Editing a minibinder against a PaaI family thioesterase

The starting design was a 73-residue minibinder that lay against a PaaI family thioesterase from Rhodococcus opacus, using a helix, a loop and a strand. Structures and outcomes alike were computed, not measured in an assay.

Target sequence: MPTADVVTPPLGMDQHDAYRPDWLREVIGIRNVRTETDKITLTIRPERGICNHLGIVHGGLHITLIDHVMCGVLSSTRPDRYELLDLSLVYHRPASLLTEPDLVLHAVIDRQGRRITTVTASIASRSGRILTTAHGTFVPDGNA

Starting design: MSLSERLFELFGYLPASPGLTVNIRQYRDDDGERVVEIELEADDDILDELAEELEEVAEELQKYFDRVVFRRR

Co-folded model of the target and the binder:
């Protein structure tokens, strides 16, 4: 299937996982990954094509990046697969790649129980300005 | 498939407007149907500008969920 949509996976995916690392690496430009026990930090330089009409990163990509980094910190610390139950996300500032091409994603596990795990995440400019913040609640996926 | 995988494909046009809050919940109801609820909080003029895009998002989400609920606040 040809892809012209910004959010459509570009190609050759296993048909199943739009946020797998290889696919995201081609779209978001991961430059550095730092993982600690309950924290992950990604530095990315997204391709210009994810900005549309306004010269800013689409809001949907913010949601996808937040989910990606939250899942990343979970997969780094637990063998279980997790399903997102709810996400609360606030946009504070737009992400203009023309002025600040790098974004810094953070996620930290706030509480990790066997039934409920909560994660806080953010997207910031490299200069430290917070662009987006989020809180998510996850449960282990019984089918995983 | 996770909620985020579907939202990535569908929210491409949502602007990252300062002050916009997005709350998303997904669950299966008592009949086993998949439900996604999306609540947007922002100034009314921002929400009014988003209305047509949100209708398009809702239509696309219905390909993956049995019921899609949008709320404004």
């Amino acid at each position: 299937m040809p892809t012209a949509d910004v959010v459509t996976p570009p190609l050759g995916m296993d048909q199943h996982d739009a946020y797998r690392p290889d696919w995201l690496r081609e779209v978001i430009g991961i430059r550095n990954v730092r993982t600690e026990t309950d924290k992950i930090t990604l530095t990315i330089r997204p391709e210009r094509g994810i900005c549309n009409h306004l010269g800013i990163v689409h809001g949907g990509l913010h949601i996808t990046l937040i989910d990606h980094v939250m899942c990343g910190v979970l997969s780094s610390t637990r063998p279980d697969r997790y399903e997102l139950l709810d996400l609360s996300l606030v946009y504070h500032r737009p992400a203009s790649l023309l002025t600040e091409p790098d974004l810094v994603l953070h996620a930290v596990i706030d509480r990790q129980g066997r039934r409920i795990t909560t994660v806080t995440a953010s997207i910031a400019s490299r200069s430290g300005r917070i662009l987006t913040t989020a809180h998510g609640t996850f449960v282990p996926d019984g089918n995983a | 498939m996770s909620l985020s995988e579907r939202l990535f494909e569908l929210f491409g046009y949502l602007p990252a407007s300062p002050g916009l809050t997005v709350n998303i919940r997904q669950y299966r109801d008592d009949d086993g149907e998949r439900v996604v609820e999306i609540e947007l909080e922002a100034d009314d003029d921002i929400l009014d500008e988003l209305a047509e895009e949100l209708e398009e998002v809702a239509e696309e989400l219905q390909k993956y969920f049995d019921r899609v609920v949008f709320r404004r606040r």

The binder's first strand paired with a target strand through backbone hydrogen bonds to L85, L87, L89 and Y91. On the binder's first helix, S4 hydrogen-bonded to target D67, F8 rested on target W23, L61 and T64, and F11 on target I63. The connecting loop ran past target H58, G59 and H62. This design served as the initial lead, and each mutant was made from, and compared with, the current lead.

The first mutant carried F to W at position 8, Y to N at 13, N to W at 23 and R to Y at 25. Following these edits, the complex showed impaired predicted binding. Binder W8 kept the old contacts and added target G60, but binder W23 could no longer hydrogen-bond to target S88. The binder shifted, and its loop lost contacts with target H58 and H92, suggesting that the extra bulk fitted poorly.

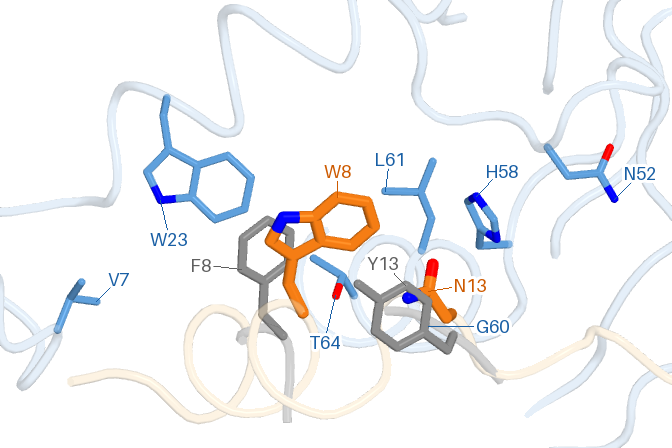
F to W at position 8 and Y to N at 13 near target W23, H58 and L61, with old side chains gray, new ones orange and target residues blue. These views use one predicted model apiece and draw its polar contacts as dashes; only those that persist from model to model count as bonds in the text.

In the presence of A to G at position 16, N to E at 23, I to K at 24 and Q to G at 26, predicted binding appeared greatly diminished. No reliable placement emerged. Glycines can loosen a loop or strand, and lysine put a charge beside hydrophobic target L87, but these possibilities could not be separated.

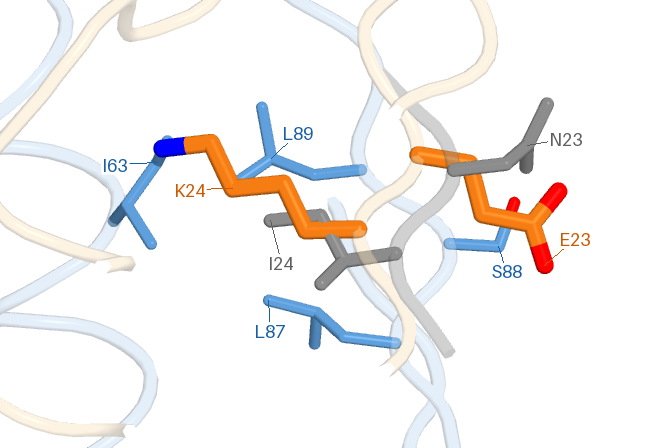
I to K at position 24 and N to E at 23, laid onto the earlier pose, near target L87, S88 and L89.

F to L at position 8, E to A at 9, G to A at 12 and Q to M at 26 left predicted binding about level with the current lead. In a shifted pose, binder L8 met target Y19 instead of its former partners. Binder A12 still bonded to target H58, and M26 kept the backbone pairing with target L85, which may explain the tolerance.

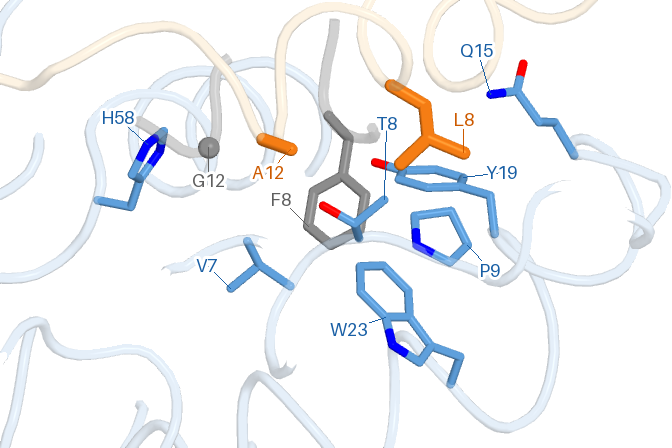
F to L at position 8 and G to A at 12, with target Y19, W23 and H58.

With L to F at position 3 and T to I at 21, affinity was expected to stay put. The larger binder F3 settled on target L84, which leucine had only grazed, while I21 covered target V90 as threonine had. The binder moved, and the added hydrophobic contact brought no evident gain.

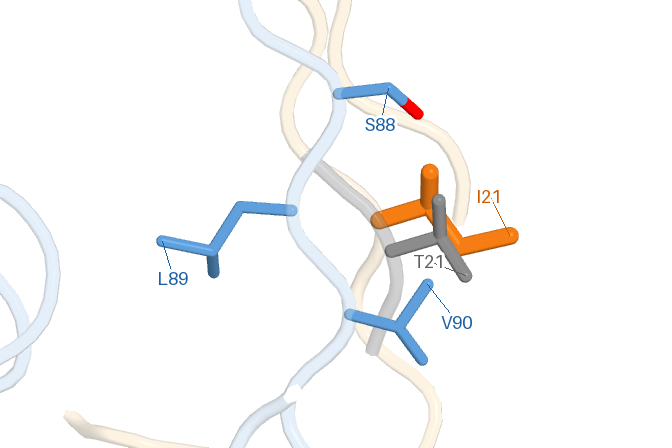
T to I at position 21, beside target S88, L89 and V90.

Following F to Q at position 11, Y to S at 13, S to V at 17 and V to H at 22, modelled binding was severely impaired. The complex had no dependable arrangement. Two aromatic rings had gone, including the one against target I63, and a polar residue had entered the strand opposite target L89, so lost hydrophobic surface was a plausible cause.

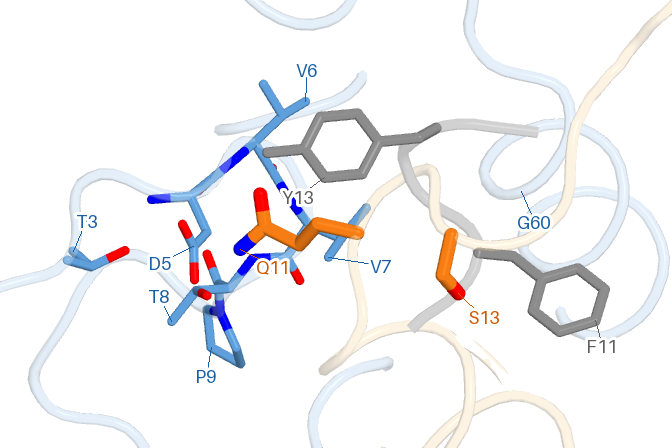
F to Q at position 11 and Y to S at 13, laid onto the earlier pose, near target V7, P9 and G60.

In the presence of S to E at position 2 and F to L at 8, computed binding appeared unaffected. Binder L8 held target L61 and T64 but not W23, while the binder moved and its M1 reached target L84. A smaller hydrophobic side chain apparently sufficed at position 8.

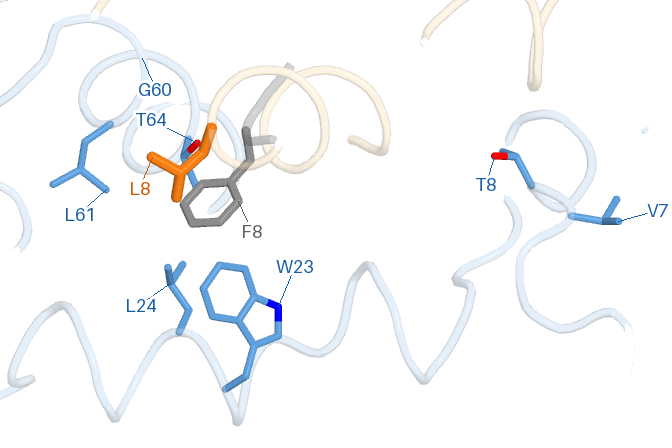
F to L at position 8, among target W23, L61 and T64.

F to Y at position 8 and A to N at 16 brought predicted binding below that of the current lead. Binder N16 gained hydrogen bonds to target V57 and H62, but Y8 retained only target W23, and G12 lost its bond to target H58. The tyrosine hydroxyl may have suited this largely hydrophobic patch poorly. Extra hydrogen bonds did not guarantee a gain.

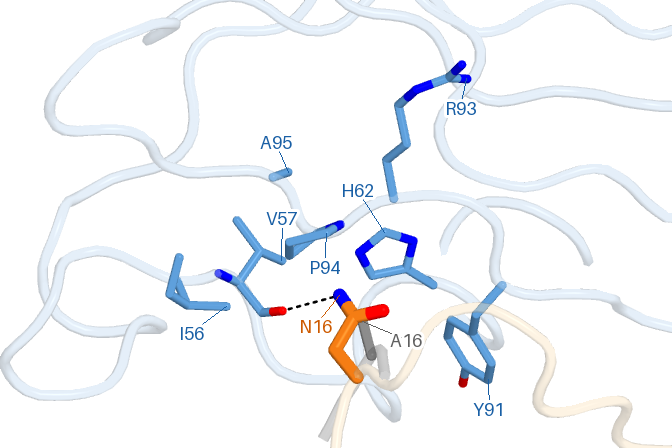
A to N at position 16, near target V57, H62 and Y91.

With E to R at position 9 and L to Q at 10, affinity was predicted to hold steady. The pose changed, but neither position touched the target consistently before or after, which probably explained why a charge reversal mattered so little.

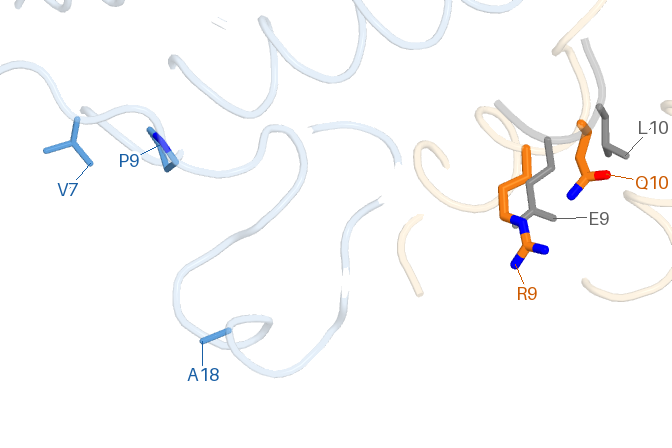
E to R at position 9 and L to Q at 10, with target V7, P9 and A18.

Following E to R at position 5 and R to E at 25, the complex showed essentially unchanged predicted binding. Binder R5 reached target A18 and Y19. Binder E25 lay against acidic target D86 just as arginine had, hinting that charge was not decisive there.

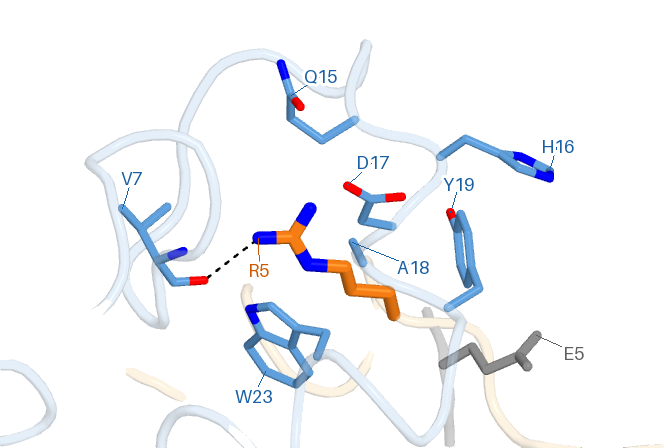
E to R at position 5, near target H16, A18 and Y19.

In the presence of R to M at position 25 and Q to I at 26, modelled binding appeared diminished. Binder I26 still paired with target L85 but lacked the amide that had bonded to the backbone of target L84. The binder shifted, drawing F8 off target W23 and T64. Since methionine had been tolerated at 26, the lost bond was probably only part of the explanation.

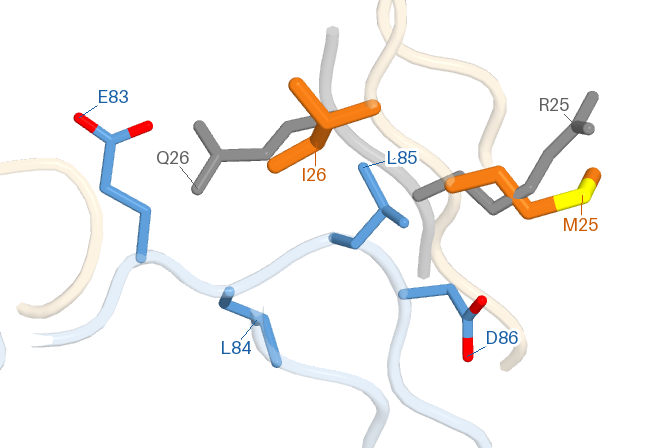
Q to I at position 26 and R to M at 25, along target E83 to D86.

S to M at position 2, E to L at 5, L to Y at 14 and R to Y at 25 left computed binding roughly flat against the current lead. Binder M2 gained target D67 and L84, L5 gained target I63, and Y14 kept the backbone bond to target G59. The pose moved and binder F8 left target W23, perhaps cancelling those gains.

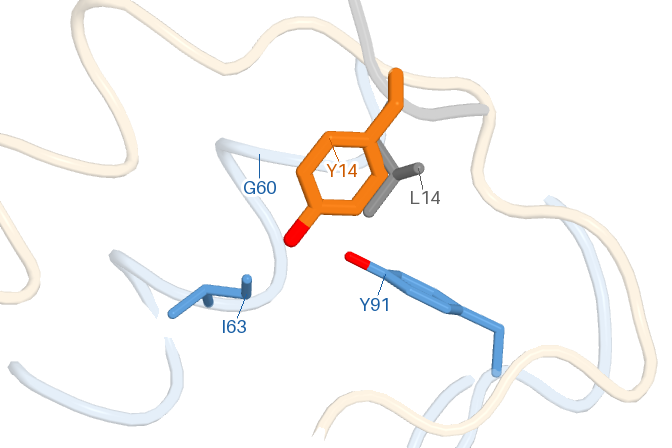
L to Y at position 14, near target G60, I63 and Y91.

With R to S at position 25 and E to R at 60, affinity was expected to increase greatly. This mutant became the current lead. Binder S25 still touched target D86, while R60, on the second helix, made no lasting contact. As the binder resettled, its L7 reached target D67, the F8 backbone bonded to target T64, and Q26 bonded to target E83, although S4 packed less against target D67 and G12 lost its bond to target H58. The small serine may have allowed a closer fit, but the edits were never tested apart.

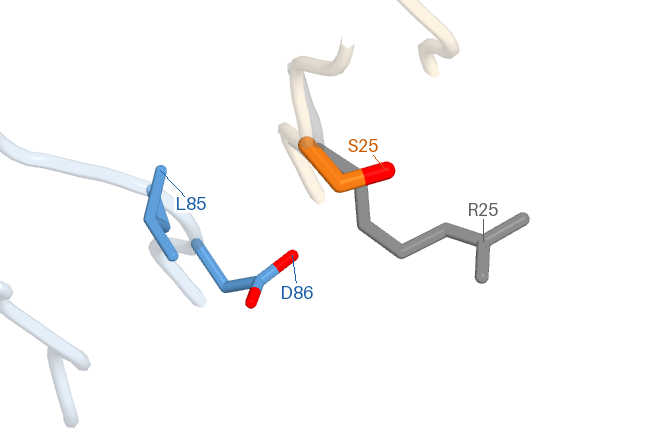
R to S at position 25, beside target L85 and D86.

Following L to F at position 3, A to P at 16, V to L at 22 and Q to R at 26, the complex showed improved predicted binding. All four edits were carried forward in the new lead. Binder F3 covered target L84, P16 added target G59 to its contacts with H62 and Y91, and the longer L22 reached target I63. Binder R26 turned the hydrogen bond with target E83 into a salt bridge. Proline may also have stiffened the loop, though no edit could be credited alone.

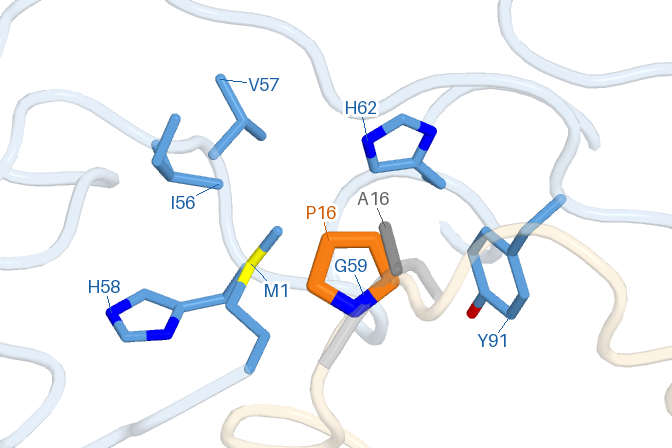
A to P at position 16, near target G59, H62 and Y91.

In the presence of F to Y at position 8, L to F at 14, P to K at 16 and L to V at 22, predicted binding appeared sharply diminished. Binder K16 made additional contacts, but Y8 lost target G60 and T64, and V22 fell short of target I63. The loop's backbone bonds to target G59 and G60 both disappeared, suggesting that its precise fit mattered.

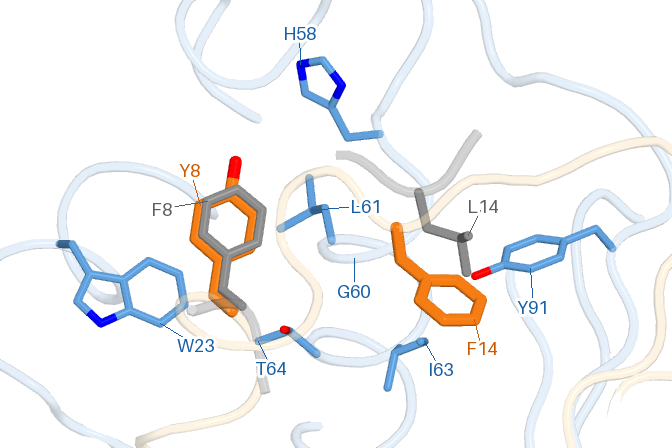
F to Y at position 8 and L to F at 14, among target W23, G60, L61 and I63.

F to Y at position 11, P to M at 15, L to A at 20 and T to R at 21 put modelled binding far below that of the current lead. Binder Y11 left target I63 for H58, and A20 was too short to cover target Y91. The pose moved and backbone bonds to target G60 and T64 broke, plausibly because two hydrophobic supports had gone.

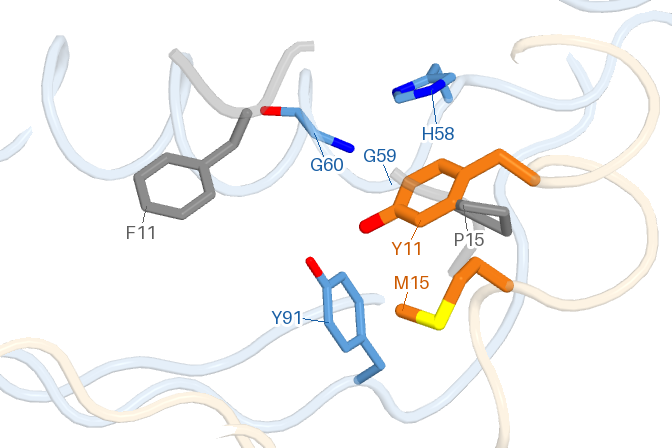
F to Y at position 11 and P to M at 15, with the old binder laid onto the new pose, near target H58, G59 and G60.

With E to L at position 9 and L to K at 20, affinity was predicted to decrease steeply. Binder E9 had by now come to rest on target Y19, and leucine lost that contact. Binder K20 kept its backbone pairing with target Y91 but, like alanine, no longer packed against it. Contacts with target D67 and G60 also vanished. Backbone pairing alone seemed insufficient at position 20.

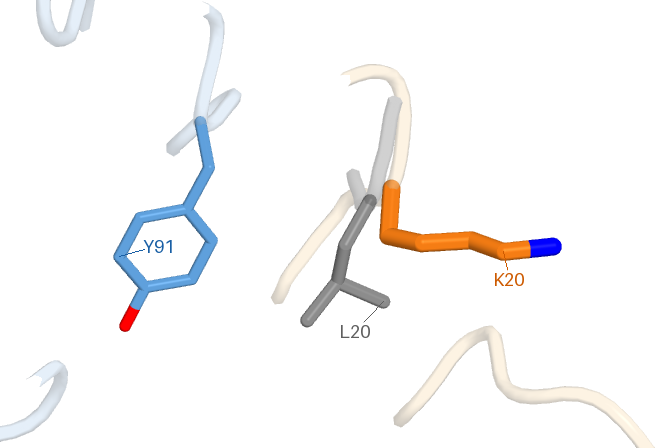
L to K at position 20, beside target Y91.

Following S to T at position 4, F to D at 8, S to K at 25 and R to M at 26, computed binding was badly impaired. Binder D8 abandoned target W23, G60 and L61, as might be expected of a small charged group on a hydrophobic patch. The binder shifted, its T4 and K25 lacked the serines' hydrogen bonds to target D67 and D86, and M26 lost both the salt bridge and the strand pairing.

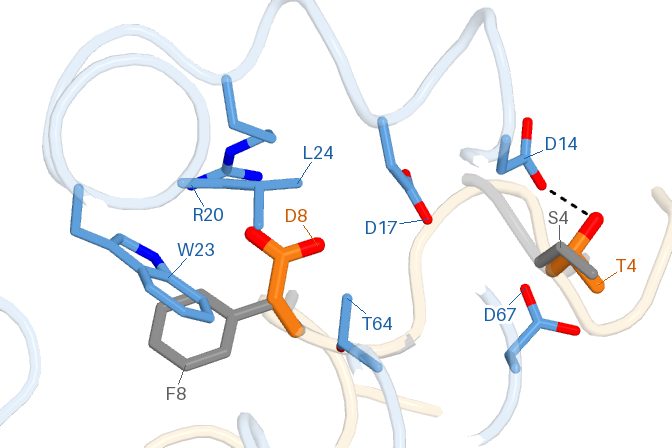
F to D at position 8 and S to T at 4, near target W23, T64 and D67.

In the presence of Y to W at position 13, G to E at 19, T to Y at 21 and N to Y at 23, predicted binding appeared much diminished. The new tyrosines spread over the target strand, but the hydrogen bond to target S88 was lost, and binder W13 left target V7 and H58. Backbone bonds to target G60 and T64 broke as the binder moved, so bulk on the strand may have displaced the helix and loop.

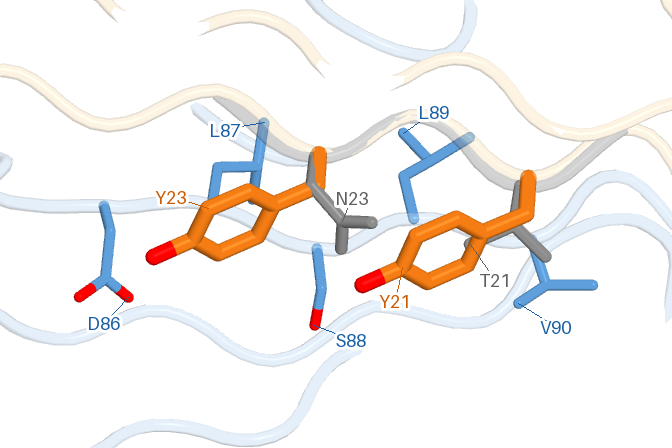
T to Y at position 21 and N to Y at 23, over target D86, S88 and V90.

E to D at position 5, L to V at 7, N to D at 23 and R to A at 26 lowered expected binding far below that of the current lead. Binder D23 preserved the bond to target S88, but the shorter V7 missed target D67, and A26 lost the links to target E83 and L84. Contacts with target Y19 and G60 also dropped away. Lost side-chain reach was a likely cause.

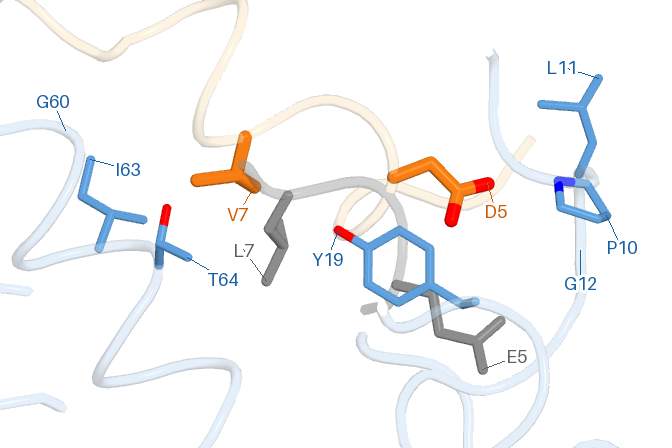
L to V at position 7 and E to D at 5, near target Y19, I63 and T64.

The best design overall combined L to F at position 3, A to P at 16, V to L at 22, R to S at 25, Q to R at 26 and E to R at 60. It had a confidently modelled interface and was predicted to bind far better than the start.

Final design: MSFSERLFELFGYLPPSPGLTLNISRYRDDDGERVVEIELEADDDILDELAEELEEVAERLQKYFDRVVFRRR

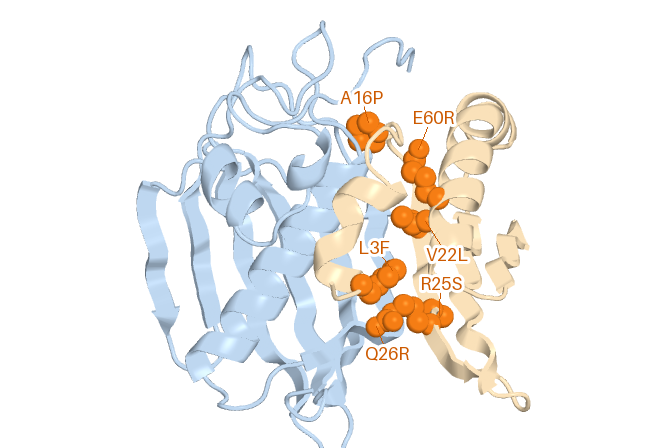
The whole final complex, with the target pale blue, the binder pale orange and side chains that differ from the start as orange spheres.

Although the edits always came in groups, the predictions favored a consistent arrangement: a binder strand paired with target L85 to Y91, and a loop whose backbone bonded to target G59 and G60. They favored hydrophobic side chains at binder positions 7, 11 and 22 around target I63, leucine at 20 on target Y91, and phenylalanine at 8 on target W23 and L61, where leucine was tolerated in the starting design. Proline suited binder position 16. The preferred polar residues were serine at 4 for target D67, asparagine at 23 for target S88, serine at 25 for target D86 and arginine at 26 for target E83. The predictions argued against tryptophan, tyrosine or aspartate at binder position 8, alanine or lysine at 20, large aromatics at 23, and any added contact that came at the cost of the backbone hydrogen bonds.